The binder covers a surface of a Bacteroidota beta-lactamase that combines a leucine-rich N-terminal helix, the short strand after it, and a neighbouring patch of aromatic and charged residues. All structures and effects described here are predictions, with no binding measurement behind them.

Target sequence: MKFSVSLLFLLCTFSLQAQNFDTVKIRPQKITDKIYMLTGSGGNIGLLIGSDGLLMIDDQYAPLSAKITDAIKSISKNNIRYVINTHVHGDHSGGNDNFKKQGATLVAHEQVRTRMMTEQFNKRFNSKTPPRDKEAWPSITFNTNLNFHLNDEDIDIVHLDKGHTDGDAIIHFKRANVFHAGDAFVRYGYPFIDLSSGGSVNGFISTLDKFLLLLDDNSKIIPGHGALATKADVKQLRDELVDIRDQVLAALKKGTKVEDLGALGITDKYEAKLGKGFIKGKDFVMIVAESLANKQ

Starting design, an 88-residue minibinder: MPKLFKFSKKEGEKLVKKAKKDIKKYGVKQPKSEIKAPDYYMLIMPPFAGIVVIFRYKNGTALLVAFSQFGKFEEAEIVPEEESKIKL

In silico complex, binder last:
């Protein structure tokens, strides 16, 4: 019998101290008169307000939906009309069925819907995720882009490349010059690149290159995780990833075995900054090497 | 960073009802003993999360009922009660 993801989590709980969910706070940060970032636990939420109905970008974990709703009500009394998923992961889309029940229409890349409808296997963690309930599945999907016109905004939702997953979306509020990057851009450290969900290191870098073409020095970026960011922050991560990818590729071409890559110190100069997250430098080089071997 | 959250009593009671339904539905073996107050947690260990409902029994055992973060039953296991204790 294979262990489920939940039982693996139980094996890790002996040293943890529990918090009550009631202590989690959803904190709005105003970006413009109409656009907010909400932080809590999990991925950052984008919010566009206005009389045409509210548009949310991502919805964190299901147990937080009531707190998220209360935080939104403190900003606007209007109904939540749309939820856009930046990608499939549960810390961004966990609330989908709850916001669907409130009347929202769920919107995402076609691959987000497909992965929610089917059992997912993660090779790195040897784990299975069952299909989501039908209420969680996006009912409007796109493959390349989708455009919204509401609340005096011109909103472009774009899939640039298969980076973090194969269904990544970046949301662009064109009039405000505000973006939500989802996990195509994160600030917690080495990004997680989900190879089992069709992500790749080259697709991640390609996404950042294309994203940089949309940005200017005045652009404000909601990352998938972490504080509001600038074009310079996106360029810095892109340059760091290119350097690491190029060094891993060079080592592989010289015949270095994948299991020996962690000893080369490729990420040592980045570790103080990027190693603060849940992925450490030696694990990141292994992900990069696996991605390059899959010729993605 | 791993995080462990205890559900409120209101949300926890919903999870307890669901766990009891799934125990019956999937034929989960239960300890033959009187139940003490249950516990209910969510573990977040990026990139994963899961839910566990813990039934503790007067005979010193516990039944751990595990769900995906989306509420789908995954598995259950009987353990010694000491292995089910979590600091709050």
């Amino acid at each position: 019998m294979k262990f489920s993801v939940s039982l693996l989590f139980l094996l890790c709980t002996f040293s943890l101290q529990a918090q009550n969910f009631d202590t989690v706070k959803i904190r709005p940060q105003k970006i413009t008169d109409k656009i907010y970032m909400l932080t809590g636990s999990g991925g950052n939420i984008g919010l566009l307000i206005g009389s045409d109905g509210l548009l949310m970008i991502d919805d964190q974990y299901a147990p937080l939906s009531a707190k998220i709703t209360d935080a939104i009500k403190s900003i606007s009394k209007n109904n939540i009309r749309y939820v856009i998923n930046t990608h499939v992961h549960g810390d961004h889309s966990g609330g989908n069925d709850n916001f669907k029940k409130q009347g929202a229409t769920l919107v995402a890349h076609e691959q987000v819907r497909t992965r929610m409808m089917t059992e997912q296997f993660n090779k790195r963690f040897n784990s299975k995720t069952p299909p989501r309930d039908k209420e969680a599945w996006p009912s409007i999907t796109f493959n390349t882009n989708l455009n919204f016109h509401l609340n005096d905004e011109d909103i472009d939702i774009v899939h640039l490349d298969k980076g973090h997953t194969d269904g990544d979306a970046i949301i662009h509020f064109k009039r405000a010059n505000v973006f939500h990057a989802g996990d195509a851009f994160v600030r917690y450290g080495y990004p997680f690149i989900d190879l089992s969900s069709g992500g790749s290191v080259n697709g991640f870098i390609s996404t950042l290159d294309k994203f940089l073409l949309l940005l200017d020095d005045n652009s404000k970026i909601i990352p998938g995780h972490g504080a509001l960011a600038t074009k310079a922050d996106v360029k810095q991560l892109r340059d760091e990833l290119v350097d690491i990818r190029d060094q891993v590729l060079a080592a592989l071409k010289k015949g270095t075995k994948v299991e020996d890559l962690g000893a080369l110190g490729i990420t040592d100069k980045y570790e103080a900054k990027l190693g603060k997250g849940f992925i450490k430098g030696k694990d990141f080089v292994m992900i990069v090497a696996e991605s390059l071997a899959n010729k993605q | 960073m791993p995080k462990l959250f205890k559900f409120s009593k209101k949300e926890g009671e919903k999870l307890v009802k669901k766990a009891k339904k799934d125990i019956k539905k999937y034929g989960v073996k239960q300890p033959k003993s009187e139940i003490k107050a249950p516990d209910y947690y969510m573990l977040i260990m990026p990139p994963f999360a899961g839910i566990v409902v813990i039934f503790r029994y007067k005979n010193g055992t516990a039944l751990l009922v595990a769900f995906s973060q989306f509420g789908k039953f995954e598995e259950a296991e009987i353990v010694p009660e000491e292995e089910s204790k979590i600091k709050l």

Each variant is compared with the parent, the best design up to that point. Substitutions always refer to the binder.

The first variant is F5Y+Y41F+L43I+S84V. Binder Phe5 lies against the target's Gln19, Phe21 and Val24, Tyr41 against its Ala18 and Leu43 against its Phe9, while loop residue Ser84 has no stable partner. Predicted affinity is higher, and this variant becomes the parent. Positions 5 and 41 keep their partners, Ile43 meets target Leu7 and Leu11, and Val84 also reaches Leu11. Binder Ala66 and Glu75 gain contact with target Leu8, and Val79 with Cys12. Better burial of the hydrophobic helix probably helps, although no single substitution can be credited.

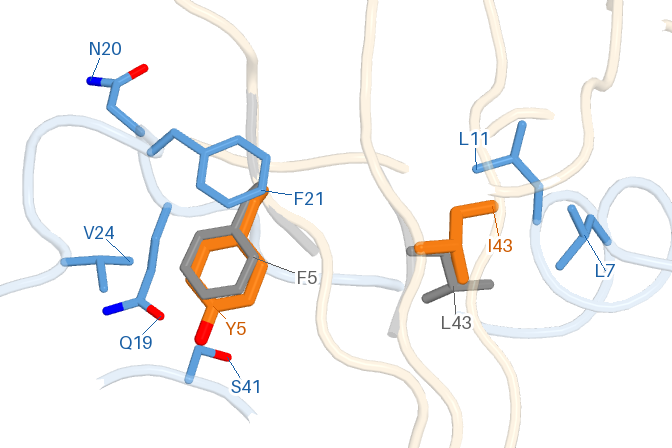
F5Y and L43I near target Leu7, Leu11, Gln19, Phe21 and Val24, with old side chains gray, new ones orange and target residues blue. Throughout, dashed lines are the polar contacts of just the one model drawn; the text goes by what most predictions agree on, which may be fewer bonds.

In S8H+F41P+L64F+F67L, binder Phe41 and Leu64 are strand residues touching target Ala18 and the Leu8/Leu11 pair, respectively; Ser8 only grazes target Asp22, and Phe67 target Leu7. Computed binding goes down sharply, and the complex cannot be modelled reliably. Proline may disrupt the strand, or the larger ring at 64 may crowd the helix.

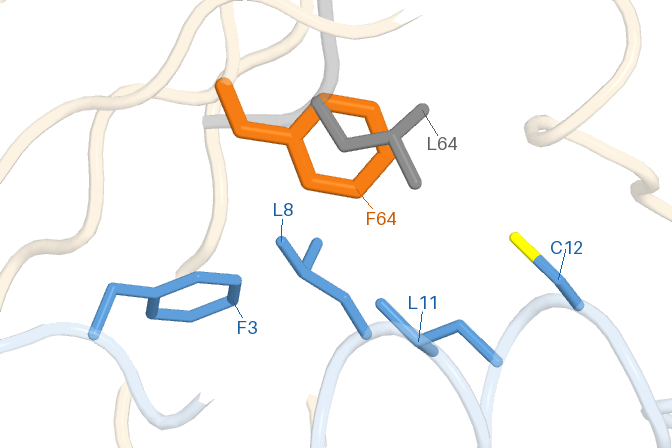
L64F beside target Phe3, Leu8, Leu11 and Cys12.

M42V alters a strand residue nestled among the target's Phe21, Tyr61 and Pro63. The variant is a far poorer predicted binder, with no dependable binding mode. Short, branched valine probably cannot fill the space that methionine reaches between these rings.

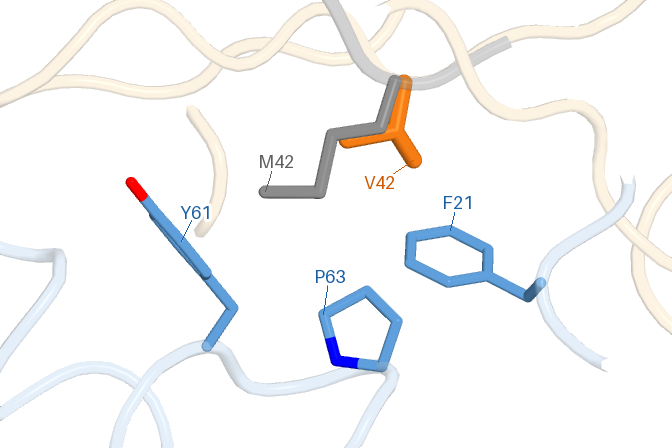
M42V with target Phe21, Tyr61 and Pro63.

Next comes G50Y+F67L+Q69M+E75T. Binder Gly50 and Phe67 skim target Leu7, Gln69 rests on target Tyr61 and Gly90, and Glu75 hydrogen-bonds to target Ser6 while touching Leu8. The variant scores below the parent. Tyr50 gains a hydrogen bond to target Ser127 and Met69 keeps the old partners, but Leu67 has none and Thr75 merely brushes target Ser4. Losing the Ser6 bond may contribute, as may the separation of binder Met42 from target Tyr61.

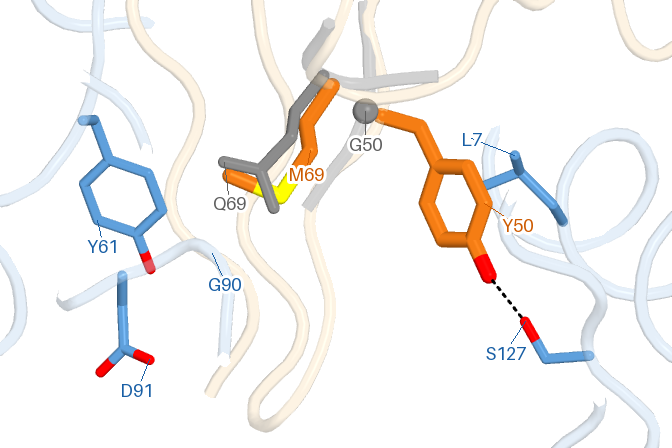
Q69M and G50Y among target Leu7, Tyr61, Gly90, Asp91 and Ser127.

K87N affects a strand residue whose backbone hydrogen-bonds to target Leu16, Gln17 and Ala18. Predicted affinity is essentially unchanged, and the parent is retained. Asn87 preserves the pairing with Leu16 and Ala18, suggesting that the main chain does most of the work here.

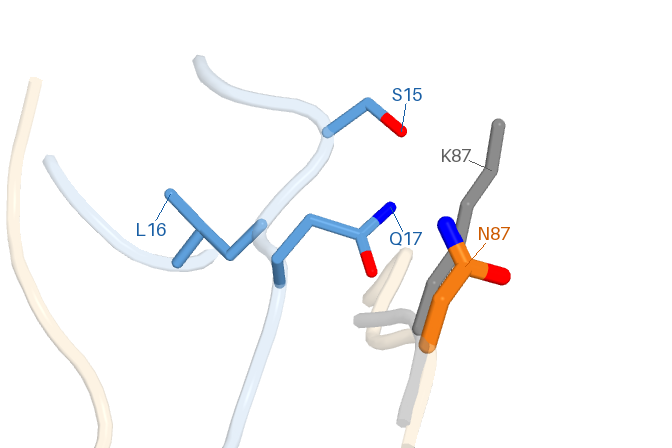
K87N alongside target Ser15, Leu16 and Gln17.

In F70L+K72I+E77Y+E83L, binder Phe70 leans on target Arg132, and Lys72 touches target Pro130 and forms a salt bridge with Asp133. Glu77 lightly contacts target Leu8, and Glu83 meets Cys12. Computed binding falls steeply, and no trustworthy pose emerges. Removing both the ring and the positive charge from one loop is a plausible cause, though the other substitutions cannot be excluded.

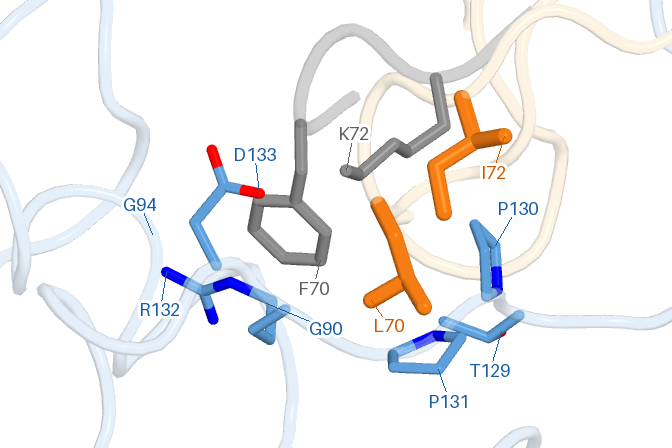
F70L and K72I laid onto the parent's pose, near target Pro130, Arg132 and Asp133.

F70Y adds a hydroxyl to the loop residue lying against target Arg132. The result is a better predicted binder and becomes the parent. Tyr70 keeps that contact, hydrogen-bonds to Arg132 and reaches target Ala62 and Gly94, while binder Gln69 gains a hydrogen bond to the Ala62 backbone. This polar anchoring apparently outweighs contacts lost with target Pro130, Phe192 and Phe278.

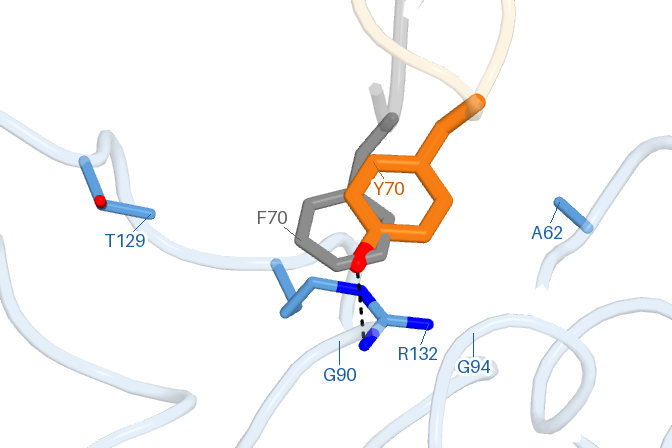
F70Y with target Ala62, Gly90, Gly94, Thr129 and Arg132.

F7Y+A49S+Y70T+K87T changes that tyrosine, together with binder Phe7 on target Phe21, Ala49 on target Tyr61 and the strand-pairing Lys87. Predicted affinity is much lower. Tyr7, Ser49 and Thr87 retain their main contacts, but Thr70 loses Arg132 and only skims target Ala62, Gly94 and Asp97. The missing aromatic anchor is the likeliest explanation.

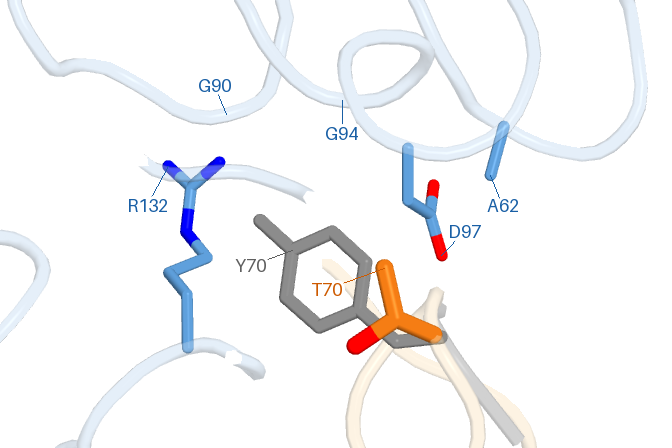
Y70T near target Ala62, Gly94, Asp97 and Arg132.

In L4M+I51L+E75L+K85F, binder Leu4 touches target Leu16 and Ala18 and pairs with Gln19. Ile51 grazes target Leu7 and Pro63, Glu75 bonds to Ser6, and Lys85 lies on Ser15 and pairs with Leu16. Computed binding goes down. Met4 keeps its partners and Phe85 spreads across target Cys12 to Ser15, but Leu75 gives up the Ser6 bond, and binder Met1 and Pro2 leave target Phe14. The added hydrophobic contact seems insufficient to compensate.

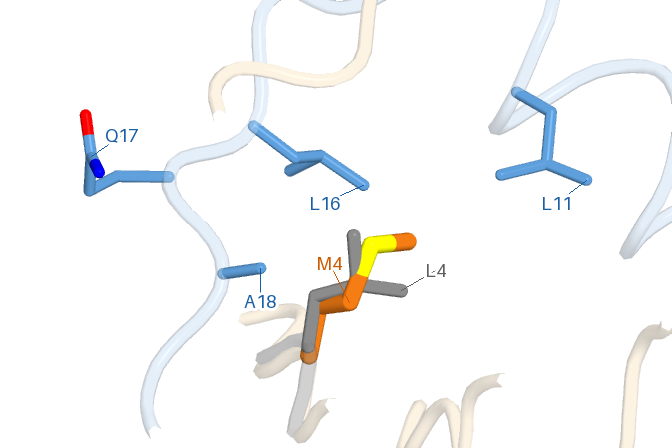
L4M beside target Leu11, Leu16, Gln17 and Ala18.

L4K+L64K+E74M+K85P revisits binder Leu4 and Lys85 along the target strand, along with Leu64 on target Leu8 and Leu11, and Glu74 at the fringe of Leu7. It scores far below the parent. The binder shifts: Lys4 retains its contacts and Met74 finds target Pro130, but Lys64 leaves both leucines and Pro85 no longer pairs with Leu16. Charge probably suits the hydrophobic helix poorly, and proline lacks the amide hydrogen used in strand pairing.

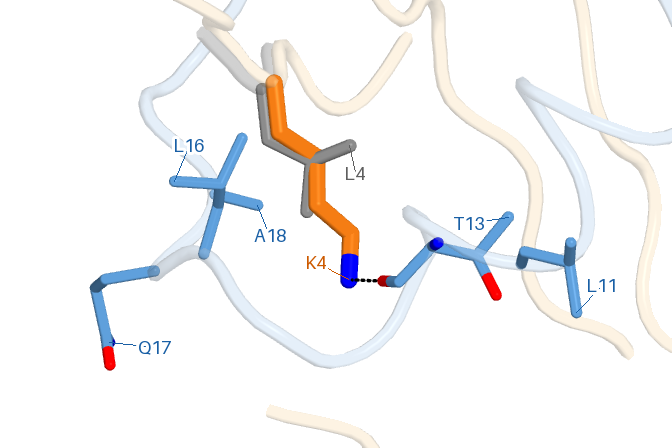
L4K with target Leu11, Thr13, Leu16, Gln17 and Ala18.

F41L replaces the strand residue resting on target Ala18. The variant is a poorer predicted binder. Leu41 makes no lasting target contact, and binder Ile54, Leu64 and Val84 all lose target Leu11, despite gains elsewhere. The ring may therefore support the surrounding packing as well as covering Ala18.

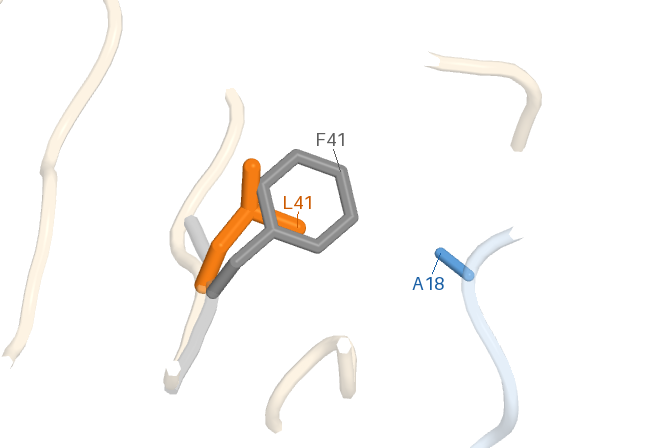
F41L next to target Ala18.

Q30V falls in a loop with no persistent target contact. Computed binding stays about level, so the parent stands. Val30 likewise finds no partner, consistent with a position outside the interface.

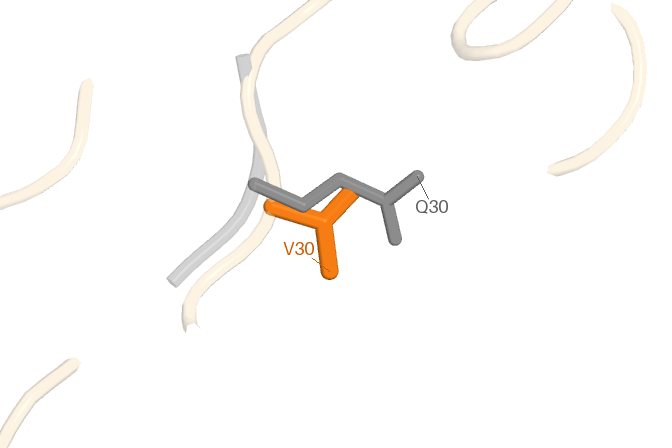
Q30V, with no target residue close enough to be drawn.

M42Y+F48I+Y70D+A76V involves binder Met42 in the target's Phe21/Tyr61/Pro63 pocket, Phe48 on target Val5 and Phe125, Tyr70 on Arg132, and Ala76 at the edge of Leu8. Predicted affinity is far lower. Tyr42 and Ile48 keep the old partners, the latter adding target Leu7 and Leu10, and Val76 remains marginal. Asp70 forms a salt bridge with Arg132 but sits near the target's Asp97 and Asp133, while binder Gln69 loses target Tyr61 and Ala62. Repulsion and loss of the ring probably outweigh the salt bridge.

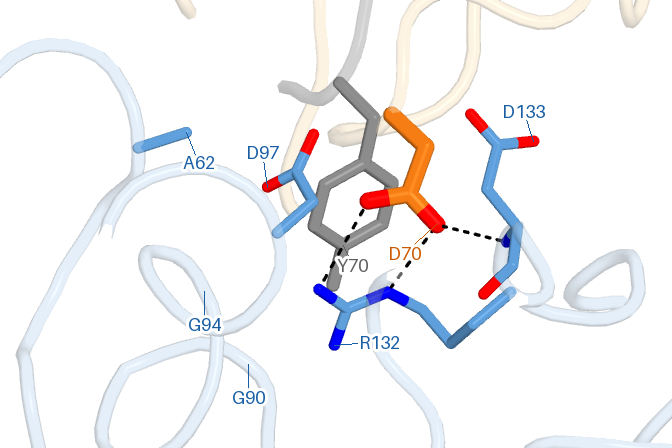
Y70D among target Ala62, Gly94, Asp97, Arg132 and Asp133.

E75M changes the strand residue that hydrogen-bonds to target Ser6 and touches Leu8. This variant scores below the parent. Met75 keeps Leu8 but loses the hydrogen bond, as threonine and leucine do, which points to that bond as the useful feature.

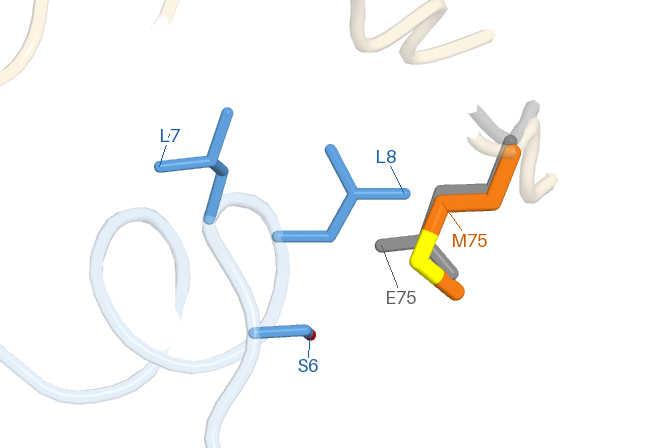
E75M beside target Ser6, Leu7 and Leu8.

The best design overall carries F5Y+Y41F+L43I+F70Y+S84V. Its predicted affinity is far higher than that of the start, and its interface is modelled with confidence.

Final design: MPKLYKFSKKEGEKLVKKAKKDIKKYGVKQPKSEIKAPDYFMIIMPPFAGIVVIFRYKNGTALLVAFSQYGKFEEAEIVPEEEVKIKL

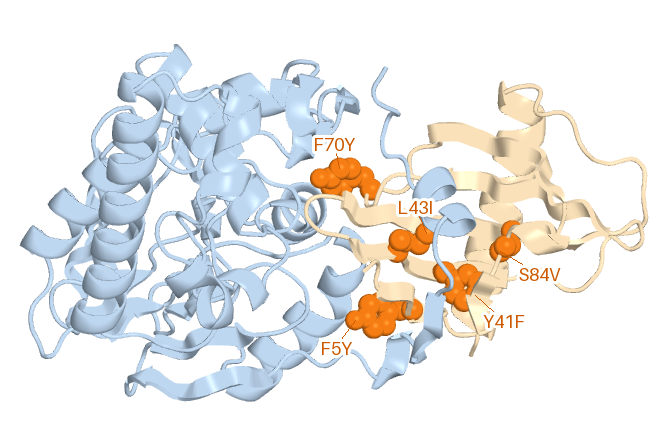
The whole final complex, with the target pale blue, the binder pale orange and side chains that differ from the start as orange spheres.

Against this target, the predictions favor tyrosine at binder position 70 for target Arg132, methionine at 42 for the Phe21/Tyr61/Pro63 pocket, an aromatic ring at 41 over Ala18, and glutamate at 75 for Ser6. With less certainty, they favor aliphatic residues at 43, 64 and 84 near the target's leucine-rich helix, and lysine at 72 opposite target Asp133. Binder positions 4, 6, 85 and 87 supply backbone pairing with the target's Leu16 to Phe21 stretch, and positions 87 and 30 tolerate a side-chain change. They disfavor valine at 42, leucine at 41 and loss of the hydrogen bond at 75. Evidence from combined substitutions also argues against small or acidic residues at 70, charge at 64, and proline in the interface strands.